Designing an antibody Fv against a YdhG-like protein

The target is a YdhG-like domain-containing protein from Bacteroidota. Its site combines the N-terminal stretch with a tyrosine-rich surface of strands and loops and a few helix residues. Every structure and binding outcome here is a computational prediction, not a measurement.

Target sequence: MMGPVKFSTVNEYIGTFSGIQKKRLQELRRIVKQAAPAKATEVISYNMPALKGNKVLVYYAAYPKHIGFYPTGSPVKVFAAALKNYKTSKGTIQFSLEEPLPAELIKEIVAYRIKEDSAILPSKKKAGSKK

Starting binder: VH: EVQLVQSGAEVKKPGSSVKVSCKASGGTSDWGLSSWVRQAPGQGLEWMGVILAVIDLKNYAQKFQGRVTITADESTSTAYMELSSLRSEDTAVYYCARVHGEYSWNVSWGQGTLVTVSS VL: NFMLTQPHSVSESPGKTVTISCTRSSGNIGSFYVQWYQQRPGSAPTTVIYENNKRPSGVPDRFSGSIDSSSNSASLTISGLKTEDEADYYCQSGGQYFYSVVFGGGTKLTVL

A model of the two together, with the target as the first chain:
């Protein structure tokens, strides 16, 4: 089976990379943080960097030949036209390491996720979900 | 704790495809990660790939790129592995495995599914 | 890209202790969790150690796992060997990419 990476912070995750992968991770992290609401936090979830509001807004990770950007919710469907030249699945977007990241598109996607997350009523969360 | 039950053994001809299912029951309600491992007769364990169903995130071993598709149906707690363009070398026992991946890396294993590829 | 190397076989008498090694070819063994699986003949694997040194419920405490950063290796130690411990043992670790997985080649433990 598989063994996870033992990361507790985004800095630790990014620190295991070098070269173009590290550069693109730092670029993506900066773009995501620029779009983040004041209350959002950086976390590690499923052993990946994530930005969390009420729920996780986006995940991201590096791969040998691409950066993965994983908005939760509806953005891949909503932004299908703008994403037509990227490899996507239901919840995933791939960016080439060889090109600069599409900063404005990423910010739009994060902003959309913020709107979706804001429709959740945090005071209504179940006590059991904290476990 | 999680119990994994796989579909039954299959006999296939070269060039065809096989799709193995793996249904989870018991344990926590969290879906987690579903992975696939195979073992040819007399050989070791060989990782094929994984899915994180909540965001449809997949990772496949390079050897199986282009031939393997791993999917999940969260509503039925069932994961699937499909292998296409079968060859005699694909004769193996195929195992599913499941791990929470957020709170625990303890792995639960399915019972295995024998796939025999013969002309 | 890395490999995990295990001895092909080990043997030891009932009641004794055996150690099975798992050496990582590149990257720091301590940066990634090591898992250990037992597979008896004709059966599916079962987890005996996860997260380097944790035992699932039902696995006796005579099974233990450890990490040695200086040799870049992990070890499975089985004390008080019983004949039922005769099985193949696989280590497993990952890399920096999302759930990338490598298995060791496996070790056949014979209890004589």
């Amino acid at each position: 089976m598989m063994g996870p990476v033992k990361f507790s912070t985004v800095n630790e995750y990014i620190g295991t990379f070098s070269g173009i992968q590290k550069k693109r991770l730092q670029e993506l992290r900066r773009i995501v943080k620029q779009a983040a609401p004041a209350k959002a936090t950086e976390v590690i979830s499923y052993n990946m960097p994530a930005l969390k509001g009420n729920k996780v807004l986006v995940y991201y990770a590096a791969y040998p030949k691409h950066i993965g950007f994983y908005p939760t919710g509806s953005p891949v469907k909503v932004f299908a036209a703008a994403l037509k030249n990227y490899k996507t699945s239901k919840g995933t977007i791939q960016f080439s390491l060889e090109e600069p990241l599409p900063a404005e598109l990423i910010k739009e996607i994060v902003a959309y996720r913020i709107k979706e997350d804001s429709a959740i009523l945090p005071s209504k969360k179940k006590a059991g979900s904290k476990k | 704790e999680v119990q994994l039950v796989q579909s039954g053994a299959e006999v296939k001809k070269p060039g065809s495809s096989v799709k193995v299912s793996c249904k989870a029951s018991g344990g926590t309600s969290d879906w987690g990660l579903s992975s696939w491992v195979r073992q040819a007769p007399g050989q070791g364990l060989e990782w094929m790939g994984v899915i994180l169903a909540v965001i449809d995130l997949k990772n496949y071993a390079q050897k199986f790129q282009g031939r393997v598709t791993i999917t999940a149906d969260e509503s039925t707690s069932t994961a699937y592995m499909e292998l296409s363009s079968l060859r005699s070398e694909d004769t193996a026992v195929y195992y599913c495995a499941r791990v929470h991946g957020e709170y625990s890396w303890n792995v639960s294993w399915g019972q295995g599914t024998l796939v025999t590829v013969s002309s | 890209n890395f490999m995990l190397t295990q001895p092909h076989s080990v043997s030891e008498s009932p009641g004794k202790t055996v150690t099975i090694s798992c050496t990582r070819s590149s990257g720091n063994i301590g940066s990634f969790y090591v898992q250990w699986y037992q597979q008896r003949p004709g059966s599916a694997p079962t987890t005996v150690i996860y997260e380097n040194n944790k035992r699932p419920s039902g696995v006796p405490d005579r099974f233990s796992g450890s990490i040695d950063s200086s040799s870049n290796s992990a070890s499975l130690t089985i004390s008080g060997l019983k004949t039922e411990d005769e099985a193949d043992y696989y280590c497993q670790s990952g890399g920096q990419y999302f759930y990338s997985v490598v298995f060791g080649g496996g070790t056949k433990l014979t209890v004589l």

Binder residues carry H: or L: for the heavy or light chain, each numbered sequentially. Target residues have no prefix. Each mutant is built on the current lead, initially the starting binder.

H:I55 rests against Y59 and Y70, and L:V101 against M1 and M2. Do H:I55→Y and L:V101→L weaken or strengthen the grip? They are predicted to weaken it and are dropped. In a shifted pose, the tyrosine trades Y70 for T72 and a backbone hydrogen bond with G91, while the leucine leaves both methionines for P4. Either loss of nonpolar packing could be responsible.

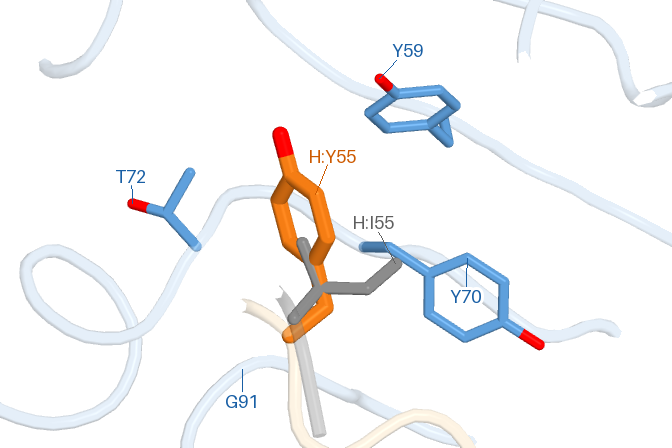
H:I55→Y beside Y59, Y70, T72 and G91, with the old side chain gray, the new one orange and target residues blue. Here and below, any dashes link polar atoms that lie close in one sampled model; the discussion ignores those that don't recur across predictions.

H:S35 touches M1, and H:I55 meets Y59 and Y70. How would you rate H:S35→L with H:I55→W? Very harmful, by prediction, so the lead stands. The binder shifts, H:L35 finds no steady partner, and the tryptophan meets Y59 and T72 but misses Y70. A bulky ring may fit poorly at H:55, though neither aromatic swap is tested alone.

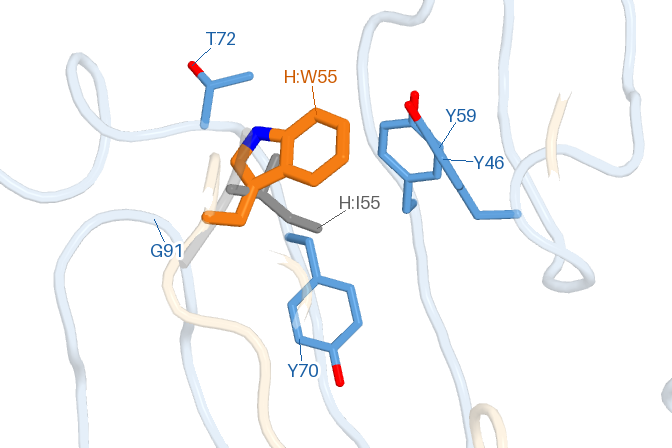
H:I55→W among Y46, Y59, Y70, T72 and G91.

H:L33 contacts M2, H:D56 contacts K90, and L:S93 grazes G3. Does the mutant with H:L33→Y, H:D56→G and L:S93→I bind more tightly than the current lead? No, predicted binding is essentially unchanged, and it is set aside. The tyrosine keeps M2 and adds packing and a hydrogen bond at Y46, the glycine loses K90, and the isoleucine has no stable contact. Gains and losses may cancel.

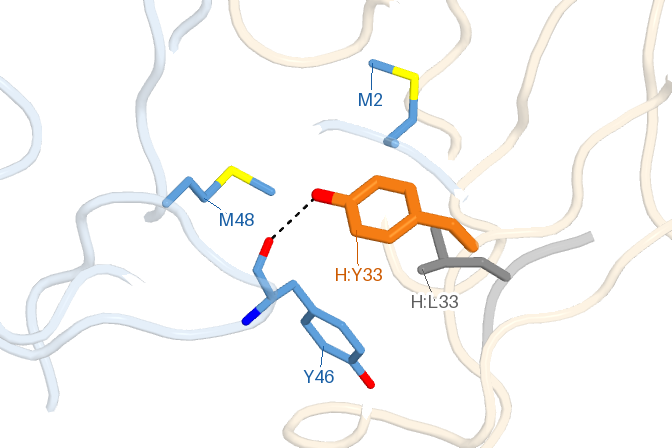
H:L33→Y near M2, Y46 and M48.

H:W105 lies against M2 and P4, while L:G30 brushes K6. Are H:W105→L and L:G30→K likely to harm binding? No, they are predicted to be neutral, and the lead stays. The leucine settles on M1, perhaps replacing some lost packing, and the lysine still only skims K6.

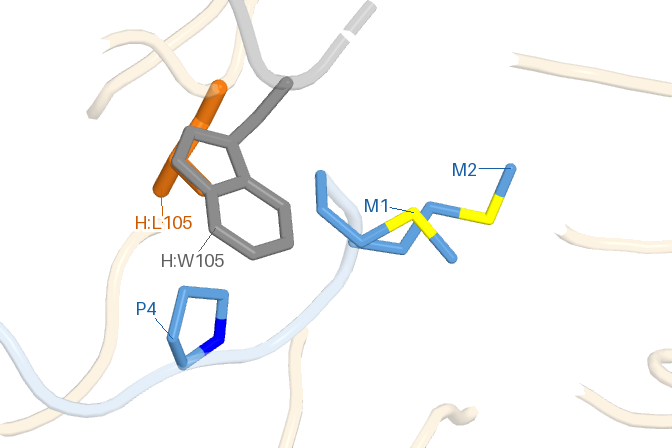
H:W105→L with M1, M2 and P4.

H:E102 hydrogen-bonds to S45 and the Y46 backbone, while L:Q96 bonds to the T16 backbone and touches F17. Could H:E102→Q and L:Q96→I cost the binder some grip? No, the modelled grip tightens, and this becomes the lead. The pose adjusts, with the glutamine hydrogen-bonding to S45 and Y46 and the isoleucine meeting F7 and F17. A neutral amide can both donate and accept hydrogen bonds, and isoleucine suits nonpolar rings, so either swap may help.

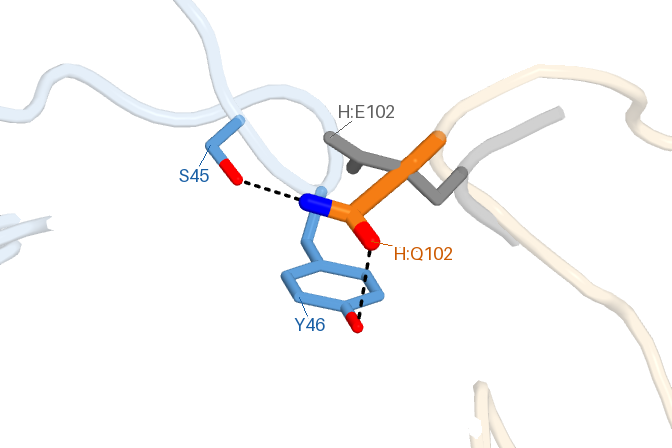
H:E102→Q beside S45 and Y46.

In CDR-H2, H:V54 scarcely reaches Y59, while H:I55 now contacts Y59, Y70 and T72. Do H:V54→F and H:I55→L weaken or strengthen the grip? They strengthen it in the model, and both are kept. The phenylalanine lies against Y46 and Y59, and the leucine retains isoleucine's partners while adding a backbone hydrogen bond with G91. The shifted pose also brings a salt bridge between H:E74 and K90. Fuller coverage of the tyrosines plausibly contributes.

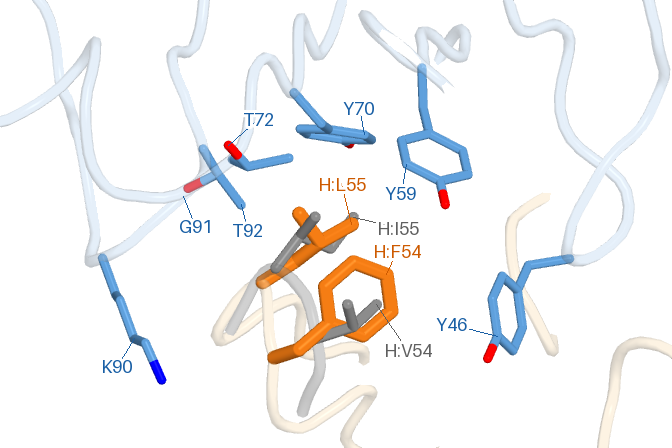
H:V54→F and H:I55→L among Y46, Y59, Y70, T72 and G91.

H:L55 holds those contacts, and H:V107 touches M1. How would you rate H:L55→I with H:V107→Y? Neutral, by prediction, so neither is adopted. The isoleucine loses Y59 but keeps Y70, T72 and the G91 bond, while the tyrosine makes no lasting contact. Either aliphatic isomer seems acceptable at H:55.

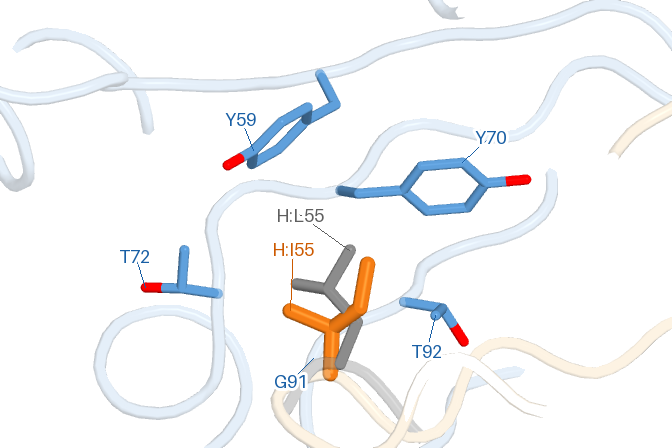
H:L55→I near Y59, Y70, T72, G91 and T92.

H:S104 has no steady partner, L:N52 grazes K6, and L:G94 shares a backbone hydrogen bond with G3. Does the mutant with H:S104→T, L:N52→D and L:G94→Y bind more tightly than the current lead? Yes, it is predicted to, and all three carry forward. In a shifted pose, the aspartate forms a salt bridge with K6, the tyrosine rests on P4, and the threonine stays unengaged. Charge pairing is an attractive explanation, but it is not isolated.

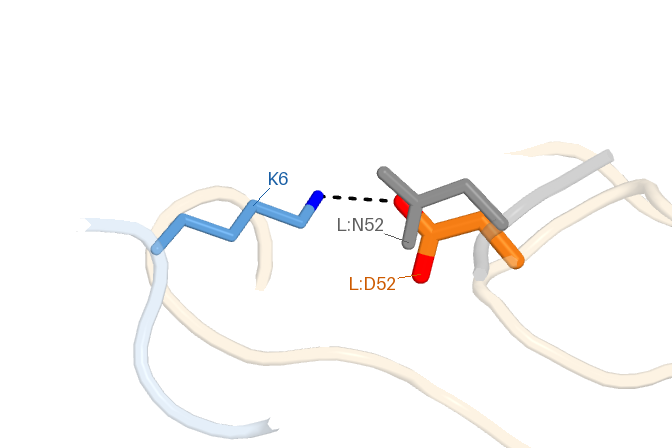
L:N52→D beside K6.

In CDR-L3, L:G95 brushes V5 and L:Y99 touches P4, while L:Y97 contacts F17, A62, Y63 and P64 and hydrogen-bonds to Q21. Are L:G95→S, L:Y97→L and L:Y99→K likely to harm binding? Yes, predicted binding is far weaker, and they are discarded. The binder moves, the serine has no steady contact, the leucine only grazes P64, and the lysine skims M1 and P64. Losing two aromatic surfaces and the Q21 bond probably explains much of this.

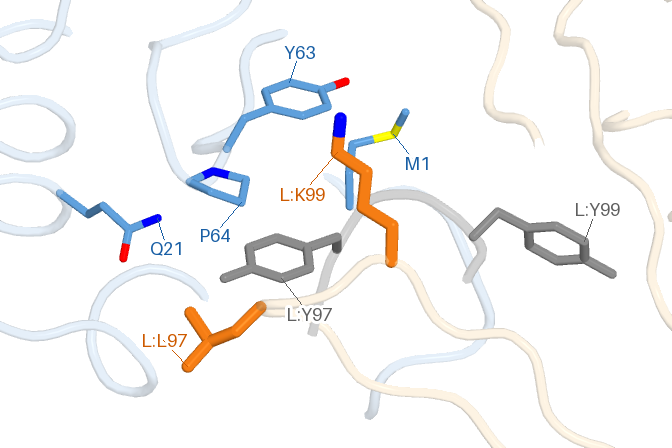
L:Y97→L and L:Y99→K near M1, Q21, Y63 and P64, with the old binder laid onto the new pose.

L:F32 sits against V5, and L:Y94 against P4. Could L:F32→Y and L:Y94→G cost some grip? No, the computed grip stays about the same, and the lead is retained. The new tyrosine keeps V5, while the glycine hardly reaches P4. The ring at L:94 appears dispensable, perhaps because L:Y99 picks up contacts with M2 and G3.

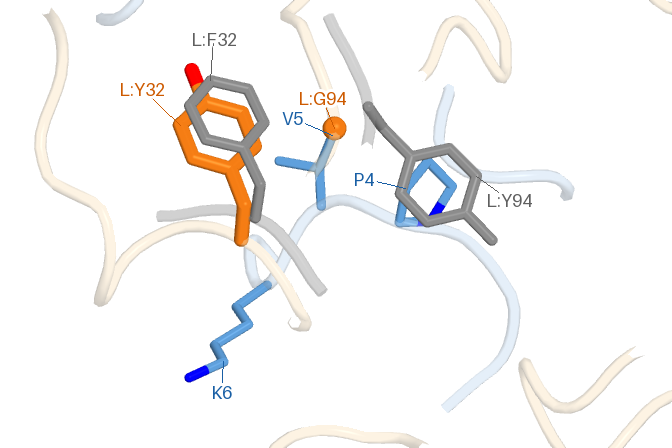
L:F32→Y and L:Y94→G along P4, V5 and K6.

L:G95 lightly touches V5, and L:F98 nestles against M48 and Y63. Do L:G95→R and L:F98→R weaken or strengthen the grip? They greatly weaken it in the model and are rejected. L:R95 has no steady partner. L:R98 keeps Y63 and hydrogen-bonds to the target's H66, but both it and H:L57 lose M48. A charged group is probably a poor substitute for a ring on this nonpolar patch.

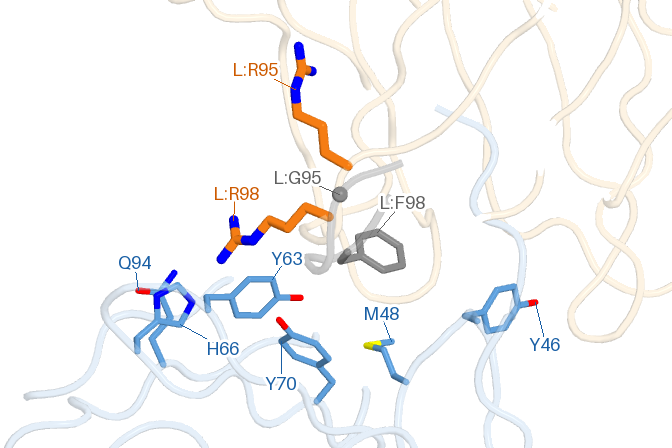
L:F98→R and L:G95→R with the target's Y46, M48, Y63, H66 and Y70.

H:F54 spans Y46 and Y59, while H:L55 contacts Y59, Y70, T72 and G91. How would you rate H:F54→V with H:L55→I? Harmful, by prediction, so the lead holds. The valine only brushes Y46, and the isoleucine keeps its packing but lacks the G91 bond. Since isoleucine is tolerated in an earlier mutant, the missing ring is the likelier cause.

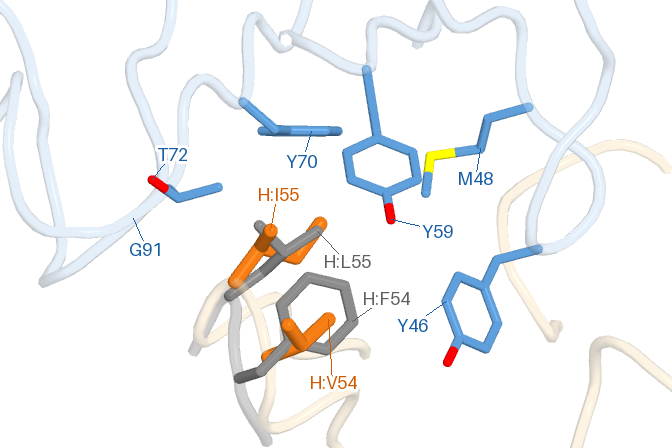
H:F54→V and H:L55→I among Y46, M48, Y59, Y70, T72 and G91.

Near H:L55 and its partners, H:L57 contacts M48, Y70 and T92. Does the mutant with H:L55→Q and H:L57→H bind more tightly than the current lead? No, predicted binding is much weaker, and it is dropped. The glutamine loses T72 and the G91 bond. The histidine loses T92 but hydrogen-bonds to Y63 and Y70. Those bonds may not repay the cost of taking polar groups out of water.

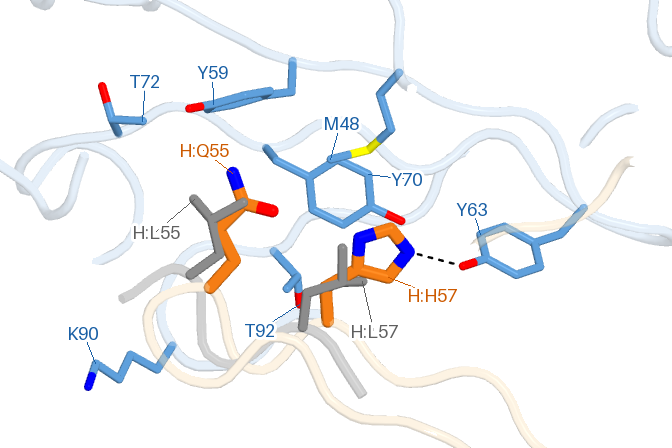
H:L55→Q and H:L57→H near M48, Y59, Y63, Y70, T72 and T92.

H:W105 now hydrogen-bonds to the M2 backbone and touches G3, P4, Y46 and N47, while L:Y94 meets P4. Are H:W105→A and L:Y94→G likely to harm binding? No, they are predicted to be neutral, and the lead is unchanged. The alanine makes only glancing contacts and the glycine no steady ones. H:Q102 gains hydrogen bonds as the pose shifts, but the contacts do not fully explain this tolerance.

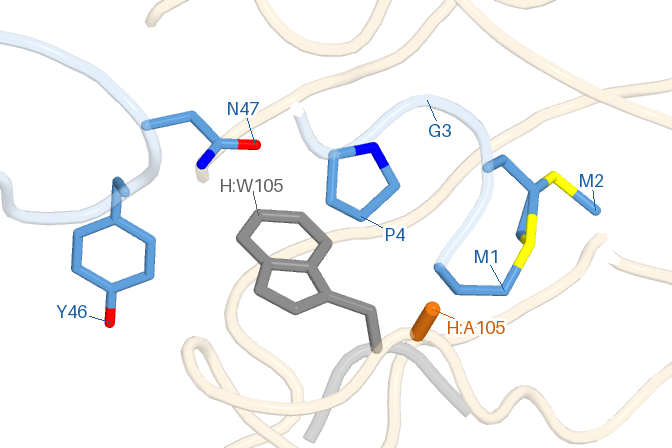
H:W105→A with M1, M2, G3, P4, Y46 and N47.

The best design carries H:V54→F, H:I55→L, H:E102→Q, H:S104→T, L:N52→D, L:G94→Y and L:Q96→I, and is predicted to bind far better than the start.

Final binder: VH: EVQLVQSGAEVKKPGSSVKVSCKASGGTSDWGLSSWVRQAPGQGLEWMGVILAFLDLKNYAQKFQGRVTITADESTSTAYMELSSLRSEDTAVYYCARVHGQYTWNVSWGQGTLVTVSS VL: NFMLTQPHSVSESPGKTVTISCTRSSGNIGSFYVQWYQQRPGSAPTTVIYEDNKRPSGVPDRFSGSIDSSSNSASLTISGLKTEDEADYYCQSYGIYFYSVVFGGGTKLTVL

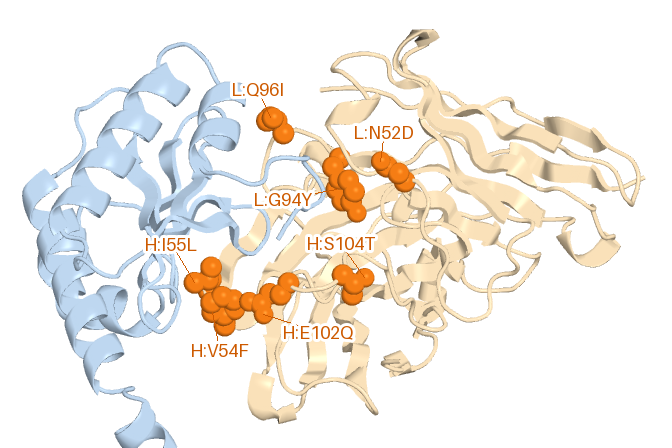
The whole final complex, with the target pale blue, the binder pale orange and side chains that differ from the start as orange spheres.

Because the swaps come in groups, preferences at single positions are inferences. In CDR-H2, the predictions favor an aromatic ring at H:54 against Y46 and Y59, leucine or isoleucine at H:55 against Y70 and T72, and leucine at H:57 against M48 and Y70. In CDR-L3, they favor a nonpolar residue at L:96 beside F17, tyrosine at L:97 reaching Q21 and P64, and phenylalanine at L:98 over M48 and Y63. The favored polar partners are an amide at H:102 for Y46 and an acid at L:52 for K6, while the CDR-L1 backbone pairs with the target's N-terminal stretch.

Large rings at H:105 and L:94 appear optional. The predictions argue against bulky aromatics at H:55, against removing the rings from L:97 through L:99, and against polar or charged replacements for the nonpolar residues covering M48, Y59 and Y70, even where these add hydrogen bonds.